# Swapping side chains on a minibinder for a ferredoxin-type protein

The target was a 4Fe-4S ferredoxin-type domain-containing protein from Gammaproteobacteria. Its binding site lay mainly along a helical stretch near the C-terminus, where hydrophobic side chains were interspersed with lysines.

Target sequence: MYFEKLNSLYSEKCVYCGMCLEHCPTYAVTKNESESPRGRISLISALNNGDLEVNIRSLTHINNCVLCLSCQKTCPANVNFQNIMETFRNKNFKNLSHKTKISLFINKVHMILKITFHKIKLL

Starting 64-residue minibinder: SKEKVIKQIIDQLEQKIKTLGEVLKRIKDSKDNGDDEDFILNLIEGIVIILEIINLIIDLILLQ

Structure prediction before any mutation:
């Protein structure tokens, strides 16, 4: 739809340089591209374009972001990561079943615990 | 500057504390209404926010 096209236009500023990776807490503990800022931009673009059907794995990766915005602060292309994430979440998370929401939040608790223990090791 | 980063973290903490207050009200309201599904969902959301607050506090400590 045209709303997905507008959100895709914001993601087109991303040049996939990888400067965001070293600042992303979910990437630090997983080394999984789908848990990185640029990886989430790619997932959102694919979901918005219809290249990927909405699925629990993609929603989990997008929901796991804690919106610390360290990536946005260091982005040389000035990608508005906050807007991309908030626009996608507002459209795609509001009508999810309680069962799906609980699953997403349980995964997020697990992810945040991993981040917490990783940071504690740095103390 | 380090002062600017500290101020940003404190601003995020203020926002998370405000959101936690809203979630606590929803937990109470869903319990009073007997809506067990909303109660569980709101409780898990509260746990997520508390963990996020803990992470922001750790970030302040790491800046020292």
């Amino acid at each position: 739809m045209y709303f997905e096209k507008l959100n895709s236009l914001y993601s087109e500023k991303c040049v996939y340089c990888g400067m965001c990776l070293e600042h992303c807490p979910t990437y630090a503990v997983t080394k999984n591209e789908s848990e990185s800022p640029r990886g989430r931009i790619s997932l959102i673009s694919a979901l918005n374009n219809g290249d990927l059907e909405v699925n629990i794995r993609s929603l989990t990766h997008i929901n796991n972001c804690v919106l610390c915005l360290s990536c946005q602060k260091t982005c040389p292309a000035n990608v508005n990561f906050q807007n991309i994430m908030e626009t996608f979440r507002n459209k795609n998370f509001k009508n999810l079943s309680h069962k799906t929401k609980i699953s997403l939040f349980i995964n997020k608790v697990h992810m945040i615990l991993k981040i917490t223990f990783h940071k504690i090791k740095l103390l | 500057s380090k002062e600017k980063v500290i101020k940003q973290i404190i601003d995020q903490l203020e926002q998370k504390i405000k959101t936690l207050g809203e979630v606590l009200k929803r937990i109470k309201d869903s319990k009073d209404n007997g809506d067990d599904e909303d109660f569980i969902l709101n409780l898990i959301e509260g746990i997520v926010i508390i963990l996020e607050i803990i992470n922001l506090i750790i970030d302040l400590i790491l800046l020292q």

All structures and binding changes were computational predictions, and none was confirmed by measurement. Each design introduced swaps into the parent sequence, meaning the best binder so far, and was compared with it. The binder met the target chiefly through its second helix.

## p.Leu51Glu/p.Glu52Lys

With p.Leu51Glu/p.Glu52Lys, the binder was predicted to grip far more loosely than the parent sequence. Binder Leu51, midway along the second helix, had rested against target Val109, Ile112 and Leu113, while its neighbour Glu52 only grazed the site. No reliable binding arrangement emerged, plausibly because burying glutamate among hydrophobic residues is costly.

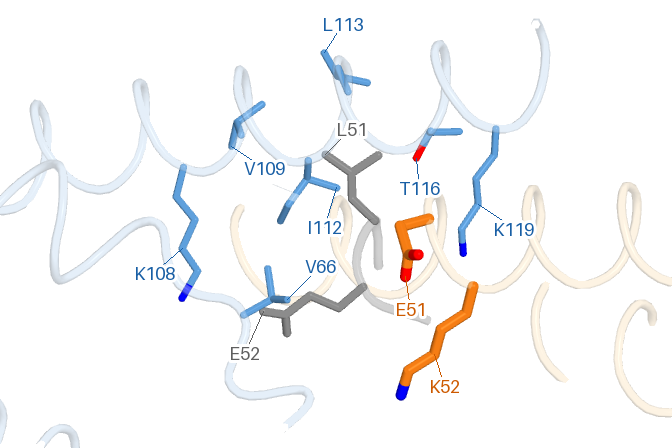
The p.Leu51Glu/p.Glu52Lys swaps are shown with old side chains gray, new ones orange, and target residues, including Val109, Ile112 and Leu113, blue. These views use one predicted model apiece and draw its polar contacts as dashes; only those that persist from model to model count as bonds in the text.

## p.Ile47Gly/p.Leu51His

For modelled binding, p.Ile47Gly/p.Leu51His was very harmful. Binder Ile47 had brushed target Val109, beside the patch under binder Leu51. The complex became uncertain: glycine may have destabilized the helix, and polar histidine may have suited the patch poorly.

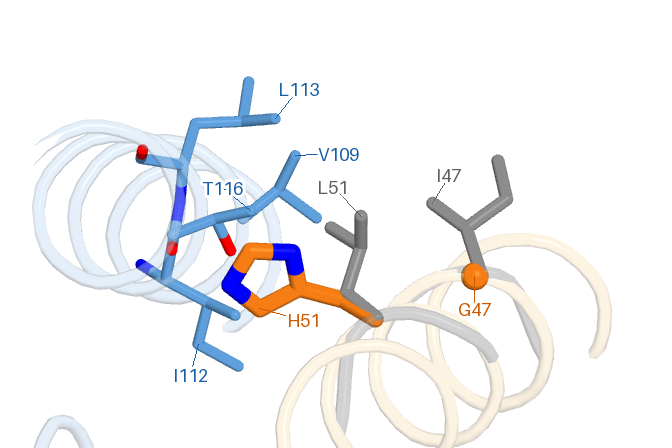
The p.Ile47Gly/p.Leu51His design is overlaid on the parent's pose near target Val109, Ile112 and Leu113.

## p.Gln8Glu/p.Val48Asp

Against the parent sequence, p.Gln8Glu/p.Val48Asp was predicted to give a much poorer binder. Gln8, on the binder's first helix, had hydrogen-bonded to target Lys73, and binder Val48 had leaned on target Lys108. Although both new acids had potential lysine partners, the design could not be placed reliably. Perhaps position 48 needed nonpolar contact, which lysine's hydrocarbon stem can offer.

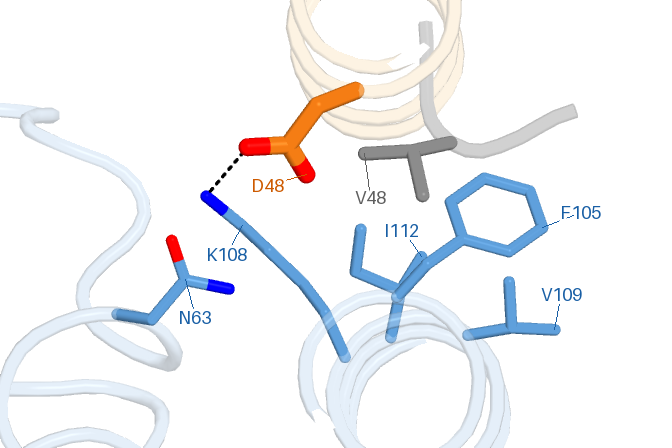
The p.Val48Asp swap appears beside target Phe105, Lys108 and Val109.

## p.Glu37Lys/p.Leu41Lys

Once p.Glu37Lys/p.Leu41Lys was in the sequence, computed affinity was far lower. Both original residues had touched target His98, and binder Leu41 also reached target Lys101, Ile102 and Phe105. No dependable complex resulted, possibly because the added positive charge repelled target Lys101.

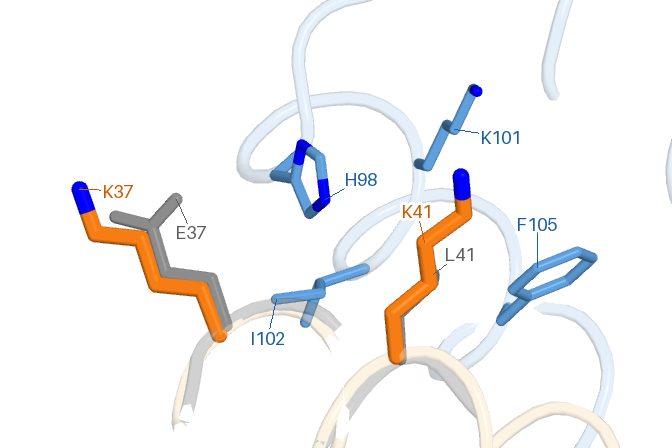
The p.Glu37Lys/p.Leu41Lys design is overlaid on the parent's pose near target His98, Lys101 and Phe105.

## p.Leu51Arg/p.Glu52Met

The predicted verdict on p.Leu51Arg/p.Glu52Met was sharply reduced binding. Its contacts could not be assigned with confidence. Arginine probably fitted the hydrophobic patch around target Ile112 no better than glutamate had, although binder Glu52 changed both times too.

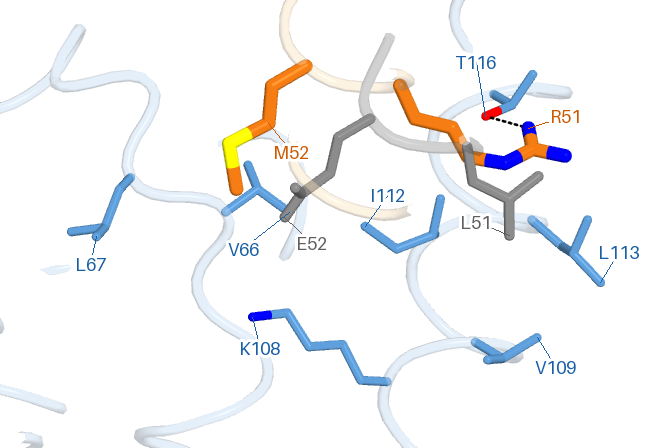
The p.Leu51Arg/p.Glu52Met swaps appear with target Val66, Val109 and Ile112.

## p.Glu52His/p.Asp59Glu

After p.Glu52His/p.Asp59Glu, the binder was expected to hold the target much more loosely. Binder Glu52 had skimmed target Val66, Lys108 and Ile112, whereas histidine settled against Val66. Binder Glu59 preserved aspartate's salt bridge to target Lys119. These contacts did not explain the loss.

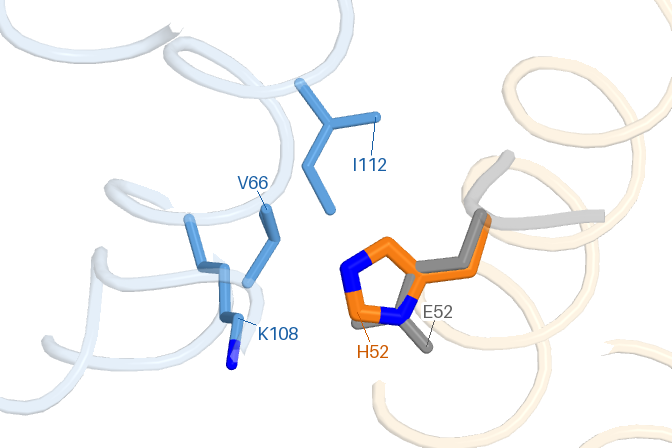
The p.Glu52His swap appears among target Val66, Lys108 and Ile112.

## p.Leu51Arg/p.Ile58Leu

For predicted binding, p.Leu51Arg/p.Ile58Leu was severely damaging. Binder Ile58 had lain against target Lys119, but this design had no trustworthy placement. Leucine was a conservative replacement, making the charge at position 51 the likelier cause.

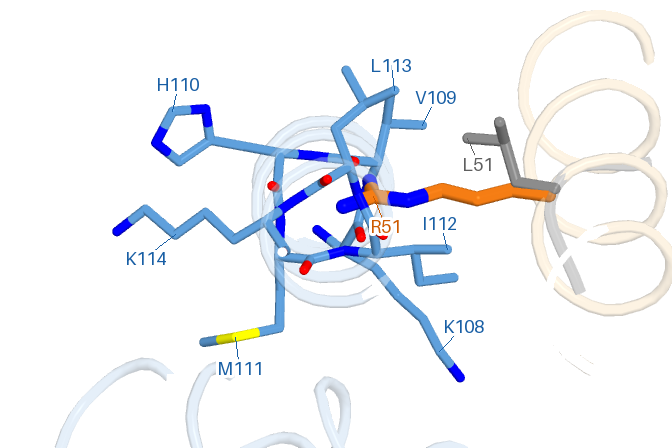
The p.Leu51Arg swap is overlaid on the parent's pose near target Val109, Ile112 and Leu113.

## p.Ile44Phe/p.Leu62Trp

Relative to the parent sequence, p.Ile44Phe/p.Leu62Trp left a far poorer predicted binder. Binder Ile44 had nestled against target Ile102, Phe105 and Ile106, and binder Leu62 against target Leu122 and Leu123. The interface became uncertain, perhaps because rigid aromatic rings fitted badly. The starting binder remained the parent sequence.

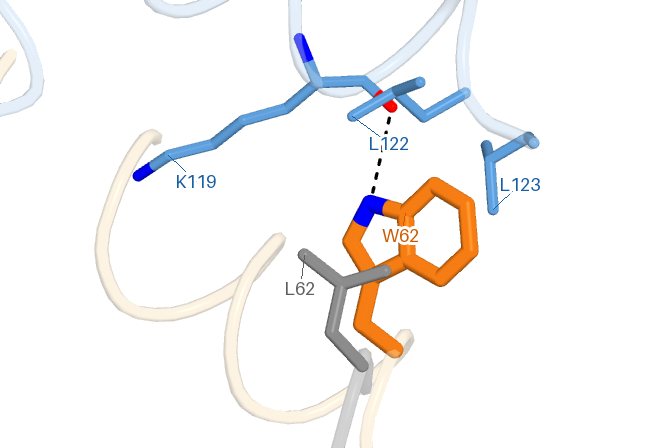
The p.Leu62Trp swap appears beside target Lys119, Leu122 and Leu123.

## p.Gln8Glu/p.Glu14Ile/p.Leu60Ile

With p.Gln8Glu/p.Glu14Ile/p.Leu60Ile in place, predicted affinity was higher. The hydrogen bond from binder position 8 to target Lys73 became a salt bridge, while binder positions 14 and 60 had no consistent target contact before or after. Charge pairing was a plausible explanation, though not isolated, and cast suspicion on Asp48 in the earlier Glu8 design. All three swaps entered the parent sequence.

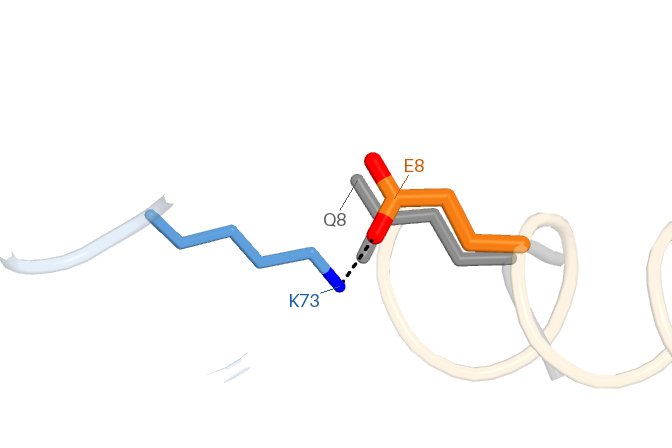
The p.Gln8Glu swap appears with target Lys73.

## p.Glu52Tyr/p.Asn55Ser/p.Ile58Gly

The computed verdict on p.Glu52Tyr/p.Asn55Ser/p.Ile58Gly was greatly reduced binding. Binder Asn55 had hydrogen-bonded to target Thr116 and Lys119, with binder Ile58 also touching that lysine. Without a reliable complex, the causes stayed speculative: serine may have been too short, glycine too flexible, or tyrosine too bulky for a lightly contacting position.

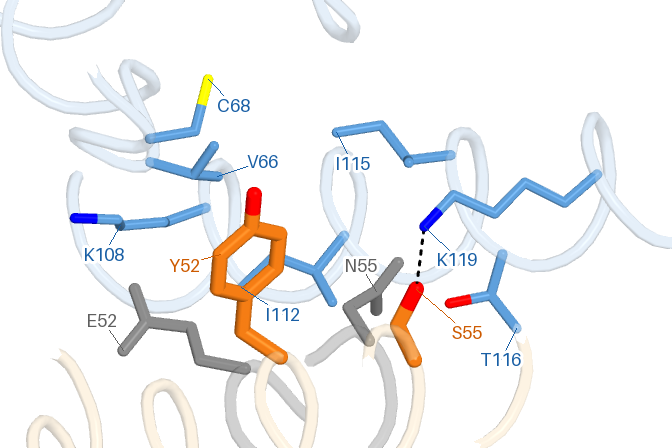
The p.Glu52Tyr/p.Asn55Ser swaps appear near target Ile112, Thr116 and Lys119.

## p.Val48Ser/p.Ile58Tyr

Once p.Val48Ser/p.Ile58Tyr was made, the modelled grip was far looser. The replaced residues had lain against target Lys108 and Lys119, respectively, and no convincing arrangement survived. Serine offered less nonpolar surface, and tyrosine may have crowded its neighbours.

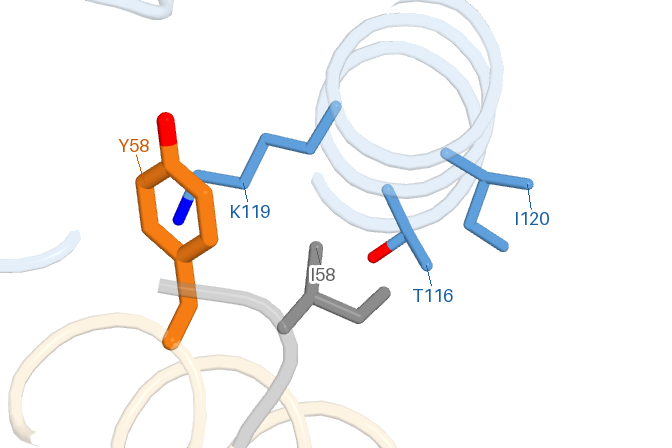
The p.Ile58Tyr swap appears beside target Thr116, Lys119 and Ile120.

## p.Leu41Ile/p.Ile44Val/p.Glu45Pro

For computed binding, p.Leu41Ile/p.Ile44Val/p.Glu45Pro was strongly detrimental. Of their previously broad contacts, binder position 41 kept only target His98, and position 44 only target Phe105. Binder Ile40 and Ile61 lost target Ile102 and Leu123, respectively. Proline, replacing a glutamate without steady contacts, grazed target Phe105 and may have distorted the binder's helix, since it cannot donate a backbone hydrogen bond.

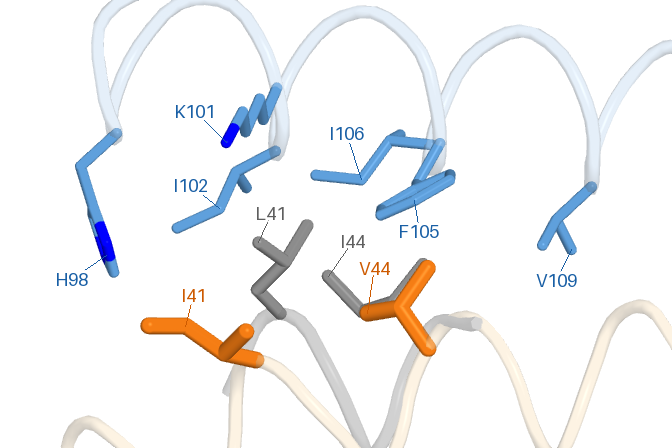
The p.Leu41Ile/p.Ile44Val swaps appear with target His98, Ile102 and Phe105.

## p.Val48Ile/p.Ile61Lys

Against the parent sequence, p.Val48Ile/p.Ile61Lys was predicted to give a better binder. Binder Ile48 retained target Lys108 and added Phe105 and Val109, suggesting that its extra carbon filled available space. Meanwhile, binder position 61 nearly let go of target Leu123, binder Ile40 lost target Ile102, and binder Ile44 lost target Ile102 and Ile106. Both swaps were carried forward.

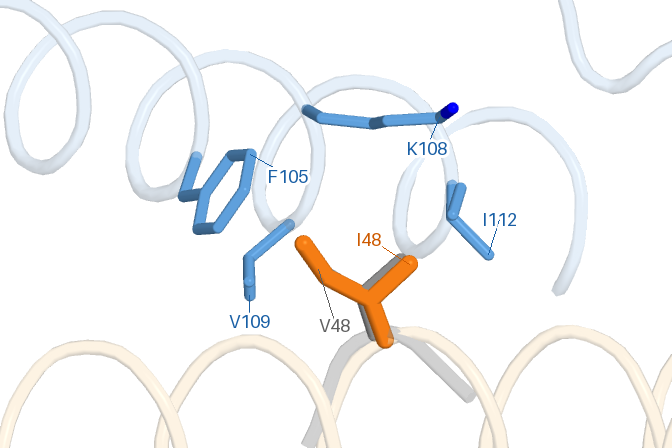
The p.Val48Ile swap appears among target Phe105, Lys108 and Val109.

## p.Glu37Lys/p.Ile48Ser

With p.Glu37Lys/p.Ile48Ser, expected affinity was much lower. The binder could not be positioned confidently. Serine probably surrendered isoleucine's hydrophobic contacts, although reversing the charge beside target His98 may also have mattered.

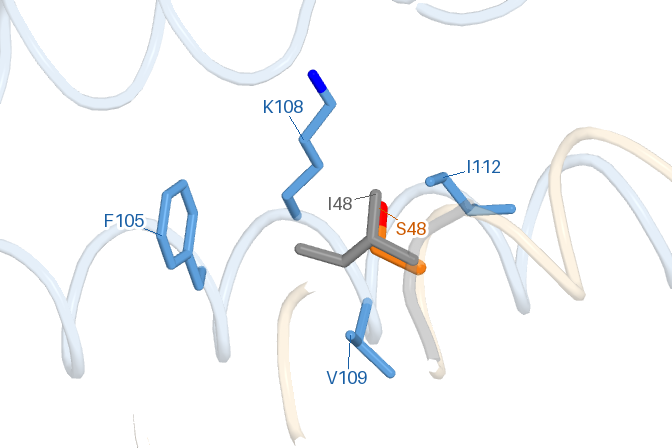
The p.Ile48Ser swap appears near target Phe105, Lys108 and Val109.

## p.Asp38Asn/p.Ile48Gln/p.Leu62Met

The modelled verdict on p.Asp38Asn/p.Ile48Gln/p.Leu62Met was reduced binding. Binder Asn38 preserved the hydrogen bond to target His98. Binder Gln48 touched target Lys108 and Ile112 but lost Phe105 and Val109, while binder Met62 kept target Lys119 and Leu122 but lost Leu123. Those hydrophobic losses apparently outweighed binder Ile40 regaining target Ile102, and the parent sequence stood.

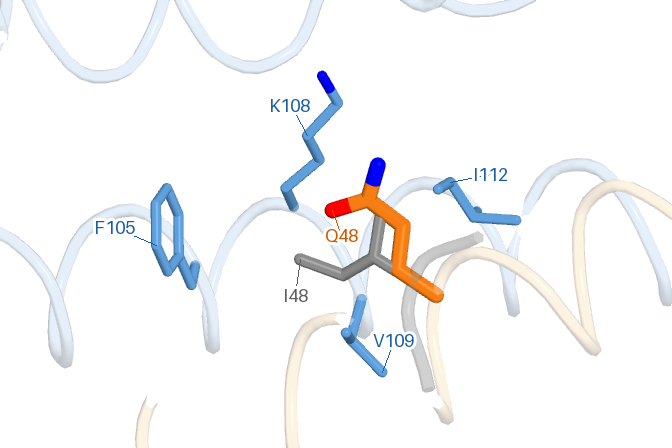
The p.Ile48Gln swap appears with target Phe105, Lys108 and Ile112.

## p.Leu41Asp/p.Ile44Met

With p.Leu41Asp/p.Ile44Met, the binder was predicted to grip more tightly than the parent sequence. Binder Asp41 traded leucine's broad packing for a hydrogen bond to target His98 and a salt bridge to target Lys101. Binder Met44 reached target Lys101, Ile102 and Phe105, where isoleucine had touched only Phe105. Flexible methionine may thus have covered the surface that leucine vacated.

Elsewhere, binder Ile40, Ile47 and Leu51 picked up target His98, Phe105 and Val109, respectively. Binder Asp38 lost its hydrogen bond to target His98, and binder Leu51 lost target Leu113. Both swaps were kept.

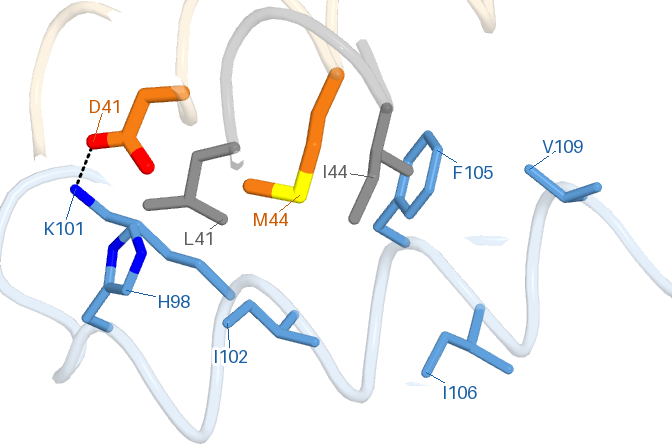
The p.Leu41Asp/p.Ile44Met swaps appear beside target His98, Lys101, Ile102 and Phe105.

## The resulting binder and the target's preferences

This last design was the best overall, with far better predicted binding than the start. It carried p.Gln8Glu/p.Glu14Ile/p.Leu41Asp/p.Ile44Met/p.Val48Ile/p.Leu60Ile/p.Ile61Lys.

Final sequence: SKEKVIKEIIDQLIQKIKTLGEVLKRIKDSKDNGDDEDFIDNLMEGIIIILEIINLIIDIKLLQ

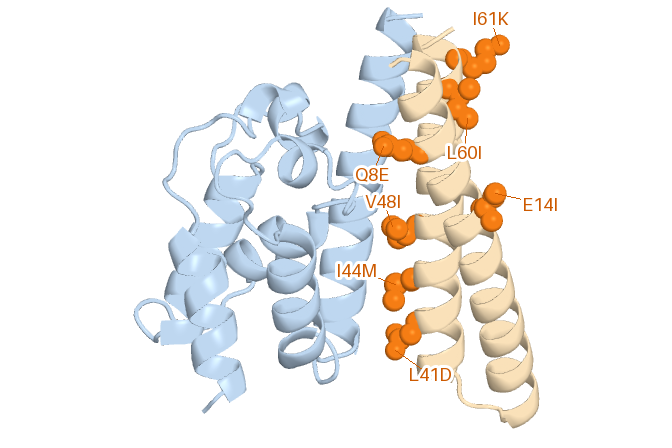
The final complex shows the target in pale blue and the binder in pale orange, with side chains that differ from the start as orange spheres.

The predictions favored a nonpolar stripe along the binder's second helix: flexible Met44 and aliphatic Ile48 and Leu51 against the target surface from Ile102 to Ile112, then Ile58 and Leu62 toward the target's C-terminus. They also favored polar partners around that stripe, with binder acids Glu8, Asp41 and Asp59 opposite target Lys73, Lys101 and Lys119, and binder Asn55 hydrogen-bonding to target Thr116 and Lys119.

The predictions argued against polar or charged residues at binder positions 48 and 51, lysine at 37 or 41, aromatics at 44, 58 or 62, replacing Glu52, and glycine or proline within the helix. Because swaps always came in combination, each single-position preference remained an inference, and Asp41 was supported only alongside Met44.